# Substitutions in a nanobody designed against ribosomal RNA small subunit methyltransferase A

## The starting design

The target was ribosomal RNA small subunit methyltransferase A from the bacterial candidate phyla, and the binder was a nanobody of 113 residues. All structures and binding effects here are computed predictions and may be mistaken.

Target sequence: MISLPDEIRQFCRNHGLRLNTDLGQHFLLDGSILDRIIETAQLRPVDTVVEIGPGVGVLTRELLKFAGSVIAIELDARMIPLLREFTGRDPKLNVVQGNALQIAMPESPYKVVANIPYHITSPLLRHLFLESKKPPTSLTLLIQREVAERICDTKDAGMLTILVGLFGTPKIVARVPPDAFLPPPKVDSAVLHIACFAEPLADGKTIERLFKLTKIGFGQKRKMLRNTLGTFQGVAERLAGLGIEQSRRPQTLSVQEWIALARAWPDDRDG

Starting nanobody: QVQLVESGGGLVQPGRSLRLSCAASGYINPNQQRAWYRQAPGKQRELVASIIPNFIITYADSVKGRFTISRDNGKNTVYLQMNSLKPEDTAVYYCNVNNGDYWGQGTQVTVSS

The predicted pose of the binder on its target:
């Protein structure tokens, strides 16, 4: 039995496949990381998994061992016949050719498990959480380590930190060096798990207002609230009413503080 | 082994309708993608419509609003309702399972005045 790296290299040679790093094509070679992803996802035969960017199906093949249905979304049309071959044409696998950012997610419960192209991490999370009728029940993602760390850093929060915190609890479950991939990416990676809440922490209208406020608050890097939000009429009184000092910087506010501010903010006067 | 049999093709005048059916003999996983493709003379086979149950229905731009893909849950049959047919819809129509795993032999649709 040949090793996973040798199997993948042989498959690529047999099909004359050259990976395009501009598309973020990095195949995971490390079987222990695959096992960690599968264990973390806690897949059952009743589960539907959406996988973004399956490539030739290294992760896909493992998902099919445990999930009852896998929907793989692949932008690169060259990969689709290779994915079907590598996964043994498993009938539990459906492949959609297209841009995951433009495809509606399932309305039935689903999990997301994917080794995604790293440049789409932020817009993908926005698509899943803000543009879908039903967010996933969990996500297990292989992404850039730095991005995973920013998502998890509630003490120095950014906009992705707030977005994910509205919908679930993130945790880094493994760190992954570049040599675990073919070809190696330029940066370290991490396995991020997000256990999603049954309902987001605020309704859609409050979340829309929240993101308008965070855009203003984060718009001038690390400035105090008094110098951004505080320039608007009535905001000092609202911050005071919530017990939020105007000298605080936006990265120090919790998700709950942003929700409270969004609820206290007047509706858009221009209607 | 699965055999797919298309029916419902024929010669029709522009503006008329046809309903294609694709019956399967044998087991198809009920969650597998079903699709209709067509191939006009001298052209490559193109996707017309597809359905992944409980997820997504996709149409080619040239048929949106005129064609409808549907499925009979109990009979493992897939349909293509083709309304407002145009001469450019003339082709052999093939039903398909799961990105080309199984193909029917095709049914001819000819739209001519």
């Amino acid at each position: 039995m040949i090793s996973l790296p040798d199997e993948i290299r042989q498959f690529c040679r047999n099909h004359g496949l050259r990976l395009n790093t501009d598309l973020g094509q990095h195949f995971l070679l490390d079987g222990s990381i695959l096992d960690r992803i599968i264990e973390t996802a806690q897949l059952r035969p009743v589960d539907t998994v959406v996988e973004i960017g399956p490539g030739v199906g290294v992760l896909t093949r493992e998902l099919l061992k445990f999930a009852g249905s896998v929907i793989a979304i692949e932008l690169d049309a060259r990969m689709i016949p290779l994915l079907r071959e590598f996964t043994g044409r498993d009938p539990k696998l459906n492949v959609v050719q297209g841009n995951a950012l433009q495809i509606a997610m399932p309305e039935s419960p689903y999990k997301v498990v994917a080794n995604i192209p790293y440049h789409i991490t932020s817009p993908l999370l926005r698509h899943l959480f803000l543009e879908s009728k039903k967010p996933p029940t969990s996500l297990t993602l292989l992404i850039q380590r730095e991005v995973a760390e920013r998502i998890c850093d509630t003490k120095d929060a950014g906009m992705l930190t707030i977005l994910v915190g509205l919908f679930g609890t993130p945790k880094i479950v493994a760190r992954v060096p570049p040599d675990a991939f073919l070809p190696p990416p330029k940066v370290d990676s991490a396995v991020l798990h997000i256990a999603c809440f049954a309902e987001p922490l605020a309704d859609g209208k409050t979340i829309e207002r929240l993101f308008k406020l965070t855009k203003i608050g984060f718009g001038q890097k690390r400035k105090m609230l008094r110098n951004t939000l505080g320039t608007f009429q009535g905001v000092a009184e609202r911050l005071a009413g919530l017990g939020i000092e105007q000298s605080r910087r936006p990265q120090t506010l919790s998700v709950q503080e942003w929700i409270a501010l969004a609820r206290a903010w007047p509706d858009d006067r221009d209607g | 082994q699965v055999q797919l049999v298309e029916s419902g093709g024929g010669l029709v005048q522009p503006g008329r309708s046809l309903r294609l059916s694709c019956a399967a003999s044998g087991y198809i996983n009920p969650n597998q993608q079903r699709a209709w493709y067509r191939q006009a003379p001298g052209k490559q086979r193109e996707l017309v419509a597809s359905i992944i149950p409980n997820f997504i229905i996709t149409y080619a731009d040239s048929v949106k609003g005129r064609f409808t893909i549907s499925r009979d849950n109990g009979k493992n049959t897939v349909y293509l309702q083709m309304n407002s047919l145009k001469p450019e819809d003339t082709a052999v129509y093939y039903c398909n399972v799961n990105n080309g795993d199984y193909w029917g032999q095709g049914t001819q649709v000819t739209v001519s005045s």

Residues are numbered sequentially along each chain, without an antibody numbering scheme.

The starting design touched the target with all three CDR loops. In CDR1, the backbones of N31 and Q33 hydrogen-bonded to target N94, the Q33 side chain bonded to the backbone of target V95, and Q32 rested on target P91. In CDR2, I52 lay against target N94, and F55 covered target I71, M105 and P106. In CDR3, N99 hydrogen-bonded to the backbone of target V95, while D101 formed salt bridges with target R84 and R89.

Each design was made from, and compared with, the best so far, called the parent. Substitutions always refer to the nanobody.

## Q32M + F55V + N98W

The predicted effect of Q32M + F55V + N98W was negative. In the parent, Q32 and F55 had rested on the target, while N98 in CDR3 only grazed target R84 and the stretch from D90 to N94. The variant could not be placed reliably, so no single substitution could be blamed.

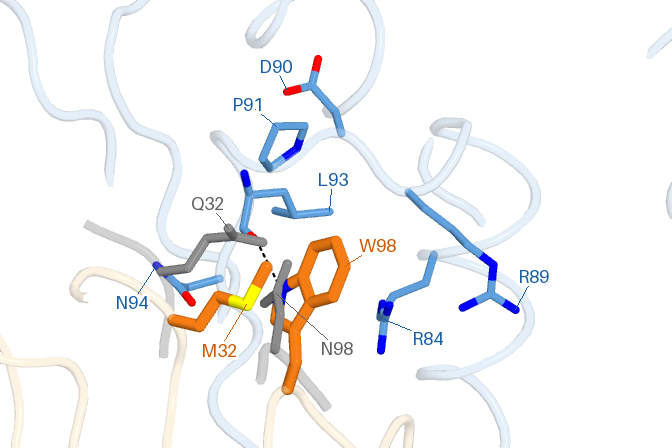
N98W and Q32M near target R84, R89, P91 and N94, with old side chains in gray, new ones in orange and target residues in blue. Here and below, any dashes link polar atoms that lie close in one sampled model; the text counts only contacts that most of the models share.

## Q33L + N98S + D101W

Q33L + N98S + D101W was predicted to bind much more weakly, and its position on the target was uncertain. Leucine cannot make the side-chain hydrogen bond of Q33, serine shortened the marginal N98, and tryptophan removed the charge that paired with target R84 and R89. Their separate effects were unresolved.

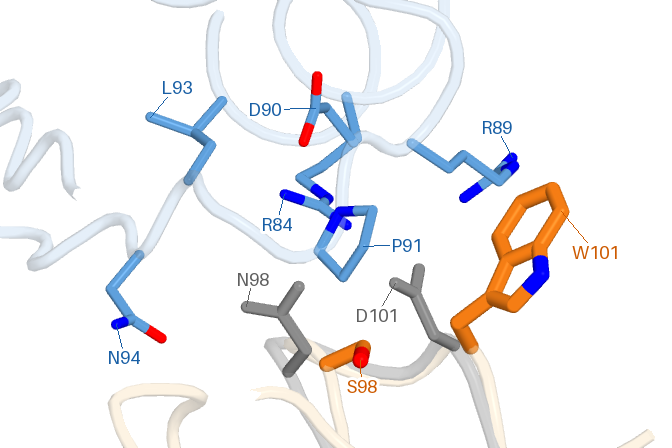
N98S and D101W, laid onto the parent's pose, near target R84, R89, P91 and N94.

## N99T

N99T alone sharply decreased predicted affinity. The parent's asparagine had hydrogen-bonded to the backbone of target V95, and the variant had no dependable pose. Threonine is also polar, but it is shorter and branches near the backbone, so it probably could not reach the same partner.

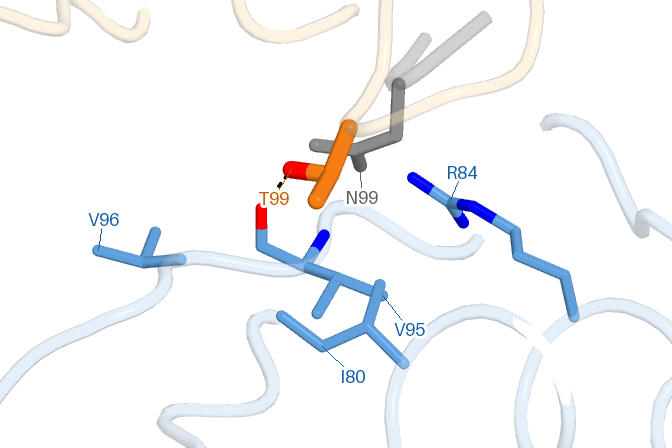
N99T beside target I80, R84, V95 and V96.

## N29W + Q33L + N99V

N29W + Q33L + N99V was expected to reduce affinity. N29 in CDR1 had only brushed target P91, but Q33 and N99 had both bonded to the backbone of target V95, which their nonpolar replacements cannot do. No clear pose emerged. The result was consistent with a need for N99, without isolating it.

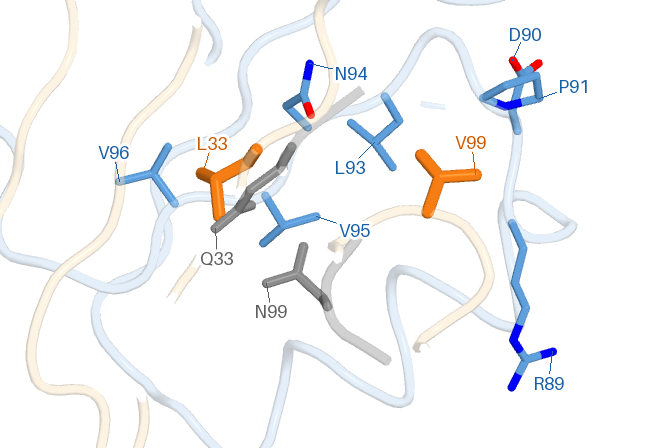
Q33L and N99V near target P91, N94, V95 and V96.

## F55G

F55G was predicted to bind much more tightly and became the parent. The phenylalanine had covered target I71, M105 and P106, whereas glycine made no lasting contact. The nanobody shifted: neighboring I56 settled onto target I71 and P106, framework L47 met target Q97, and Q32 left target P91. Removing the ring, or freeing the loop's backbone, may have allowed a better overall fit.

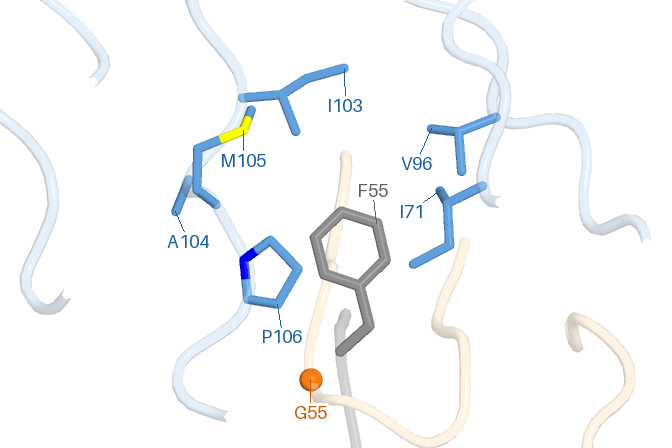
F55G beside target I71, M105 and P106.

## N54G

N54G left predicted affinity essentially unchanged, and the parent was kept. This CDR2 asparagine had only skimmed target T48, I71, P106 and E107, and glycine still skimmed the last two. The side chain apparently contributed little.

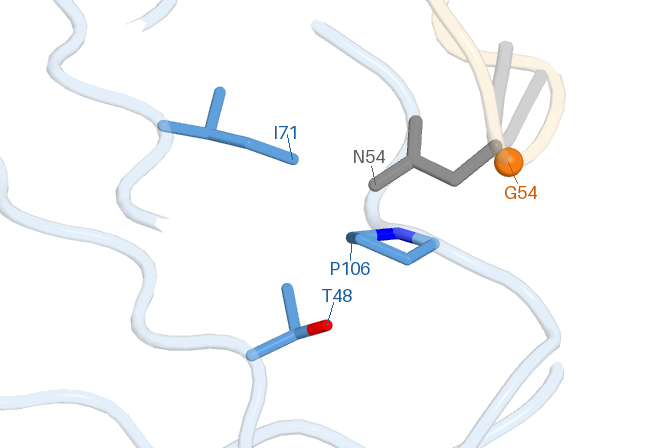
N54G near target T48, I71 and P106.

## D101H

D101H was predicted to diminish binding greatly. The aspartate had paired with target R84 and R89, and with histidine the nanobody found no convincing position. Histidine is bulkier and carries no negative charge, suggesting that this arginine-bearing patch needed an acidic partner.

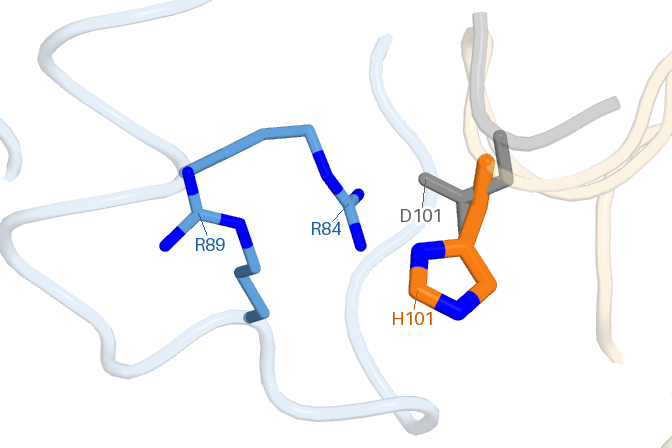
D101H beside target R84 and R89.

## Q33F + I56V + T58S

The predicted effect of Q33F + I56V + T58S was strongly negative. An aromatic ring replaced the glutamine that bonded to target V95. In CDR2, I56, which lay on target I71, V96 and P106, and T58, which lay on target I103, each lost a methyl group. With no trustworthy pose, the contacts could not identify the cause.

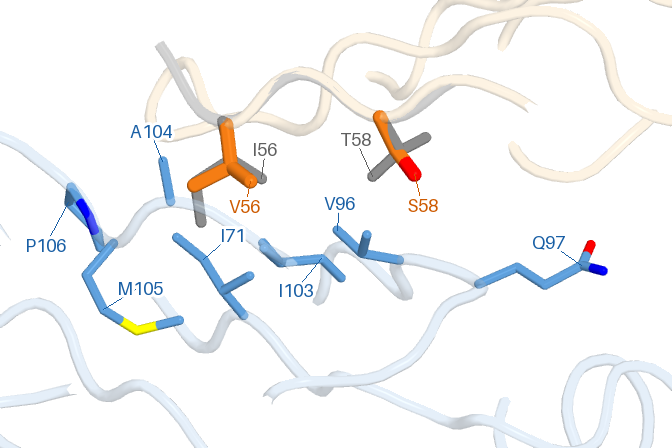
I56V and T58S, laid onto the parent's pose, near target I71, V96, I103 and P106.

## N29M + I56Y + N99T

For N29M + I56Y + N99T, predicted affinity decreased steeply and the pose was unresolved. N29 had been peripheral, but I56 had occupied the target's hydrophobic patch, and N99 had rested on target I80 and R84 while bonding to V95. N99T had already been unfavorable alone and might have sufficed here.

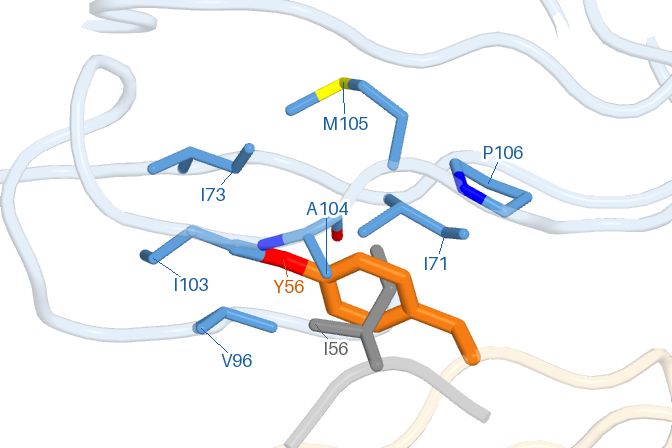
I56Y among target I71, V96, I103, M105 and P106.

## N31D + Q33L + I56V

N31D + Q33L + I56V was expected to enhance affinity, and all three substitutions were carried forward. D31 and L33 kept their hydrogen bonds to target N94, which used the nanobody's backbone, although the bond from position 33 to target V95 disappeared. V56 stayed on target V96 and P106 but left I71, and N54 gained a backbone-to-backbone hydrogen bond with target E107.

The credit could not be divided. Still, Q33L and I56V had both appeared in unfavorable combinations, which showed the risk of judging a substitution by its companions.

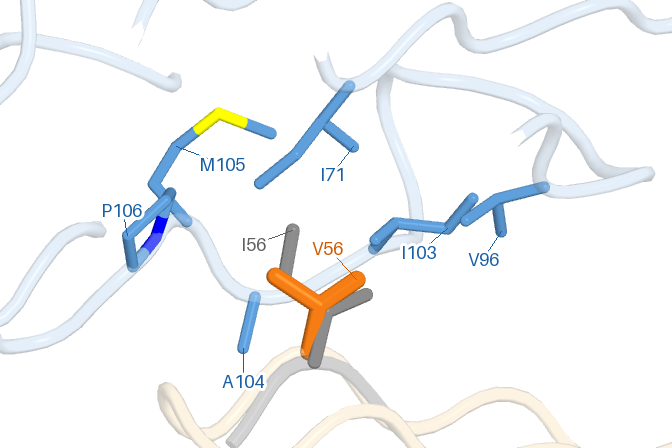
I56V near target I71, V96 and P106.

## I57F

The predicted effect of I57F was neutral, so the parent stayed. Both isoleucine and phenylalanine made only glancing contact with target I103. This CDR2 position seemed to offer the ring little to rest against.

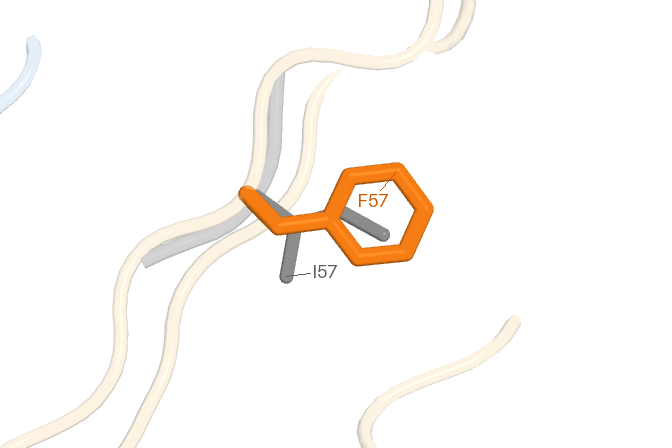
I57F, with no target residue close enough to be drawn.

## T58S

T58S was predicted to boost binding and gave the next parent. Serine kept threonine's contact with target I103 and added a hydrogen bond to the backbone of target Q97. Both residues carry a hydroxyl, but without the adjacent methyl it may have turned more easily toward that partner.

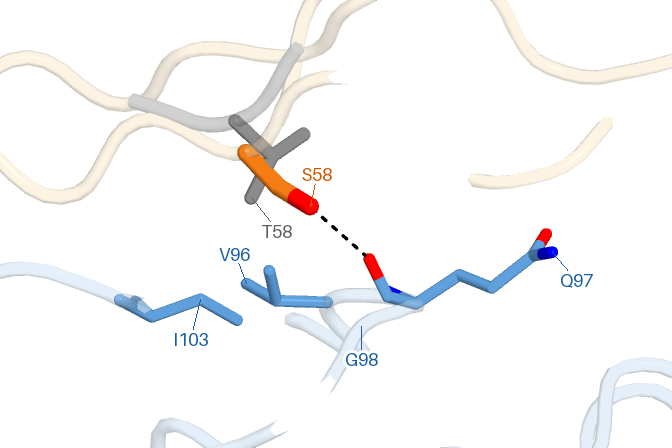
T58S beside target V96, Q97, G98 and I103.

## V56Y

V56Y was expected to reduce affinity severely. Tyrosine extended valine's contacts with target V96 and P106 to I71, I103, A104 and M105, but the backbone bond between N54 and target E107 was lost. The large ring may have displaced CDR2, at a cost that broader contact did not repay.

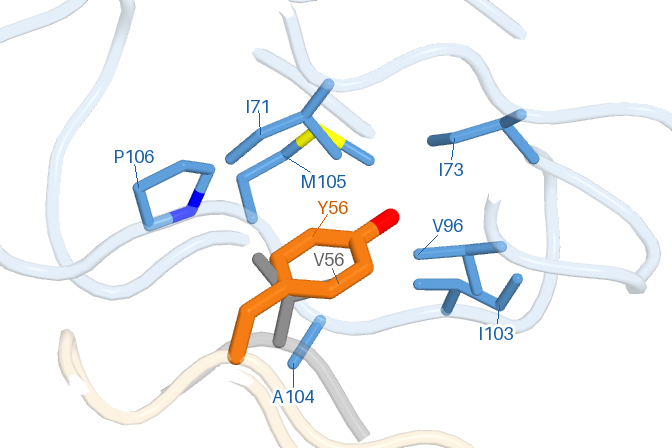
V56Y among target I71, V96, I103, A104, M105 and P106.

## S58D

With S58D, the nanobody was predicted to bind far more weakly. Aspartate still touched target I103 but lost the bond to the backbone of target Q97. V56 also left target V96, although D101 regained a salt bridge with target R89. A carboxylate cannot normally donate a hydrogen bond as serine does, and its charge was probably unwelcome beside a hydrophobic residue.

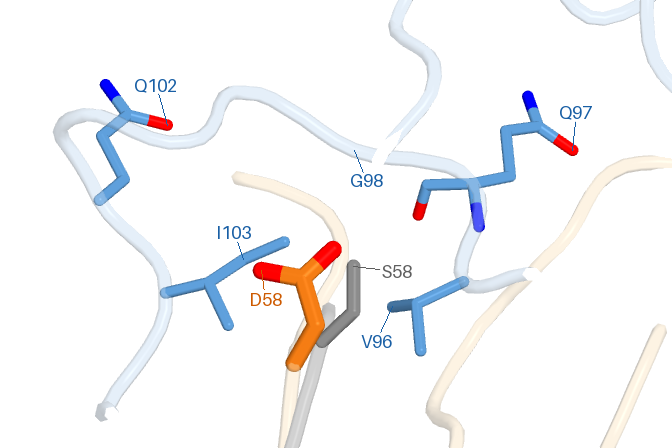
S58D near target Q97, G98, Q102 and I103.

## I52Y

I52Y caused a large decrease in predicted affinity. The isoleucine had nestled against target I71 and N94, and the tyrosine variant could not be positioned with confidence. The space against these strand residues was probably too tight for the ring.

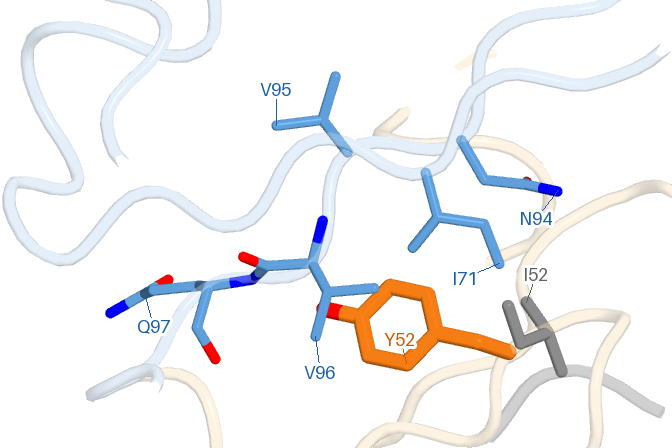
I52Y, laid onto the parent's pose, near target I71, N94 and V96.

## L33N

L33N was predicted to diminish binding, and leucine was retained. Asparagine kept the backbone bond to target N94 and restored a side-chain bond to the backbone of target V95, so the contacts did not explain the loss. The new bond may not have repaid the cost of stripping water from an amide.

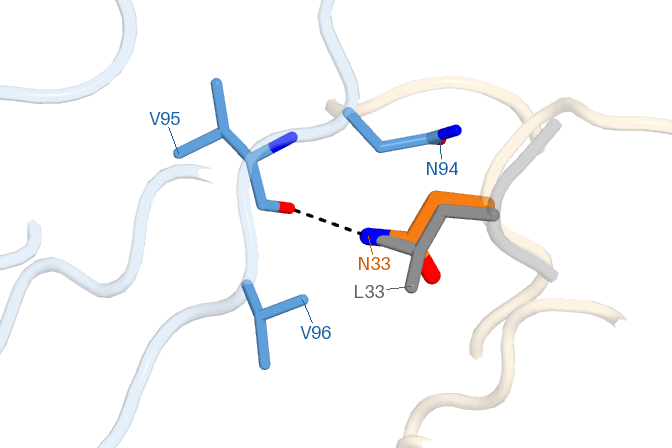
L33N beside target N94, V95 and V96.

## The final design

The best design overall carried N31D + Q33L + F55G + V56 in place of I56 + T58S. It was predicted to bind much more tightly than the starting nanobody, and its interface was modelled with confidence.

Final nanobody: QVQLVESGGGLVQPGRSLRLSCAASGYINPDQLRAWYRQAPGKQRELVASIIPNGVISYADSVKGRFTISRDNGKNTVYLQMNSLKPEDTAVYYCNVNNGDYWGQGTQVTVSS

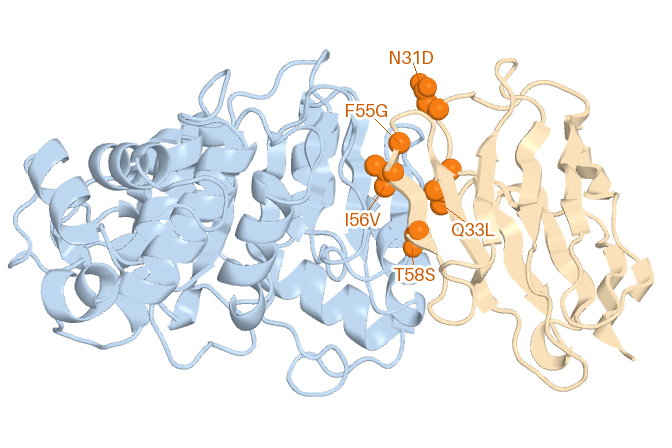
The whole final complex, with the target in pale blue, the nanobody in pale orange and side chains that differ from the start as orange spheres.

## What this target wants from a binder

The predictions favored hydrogen bonds along the target strand from N94 to Q97. The backbones of nanobody D31 and L33 engaged target N94, the N99 side chain reached the V95 backbone, and the small hydroxyl of S58 reached the Q97 backbone. Serine did better than threonine or aspartate at 58, asparagine better than threonine at 99, and leucine better than asparagine at 33.

At target R84, the models favored the negative charge of nanobody D101, accompanied by backbone bonds from N98 and N99.

On the hydrophobic surface around target I71, V96 and P106, they favored compact aliphatic side chains, I52 and V56, with glycine at 55. Nanobody L47 added contact with target Q97, and the N54 backbone paired with target E107, while the side chains at 54 and 57 mattered little in the substitutions tried. The predictions argued against aromatic bulk at 52, 55 and 56, a negative charge at 58, and giving up N99 or D101.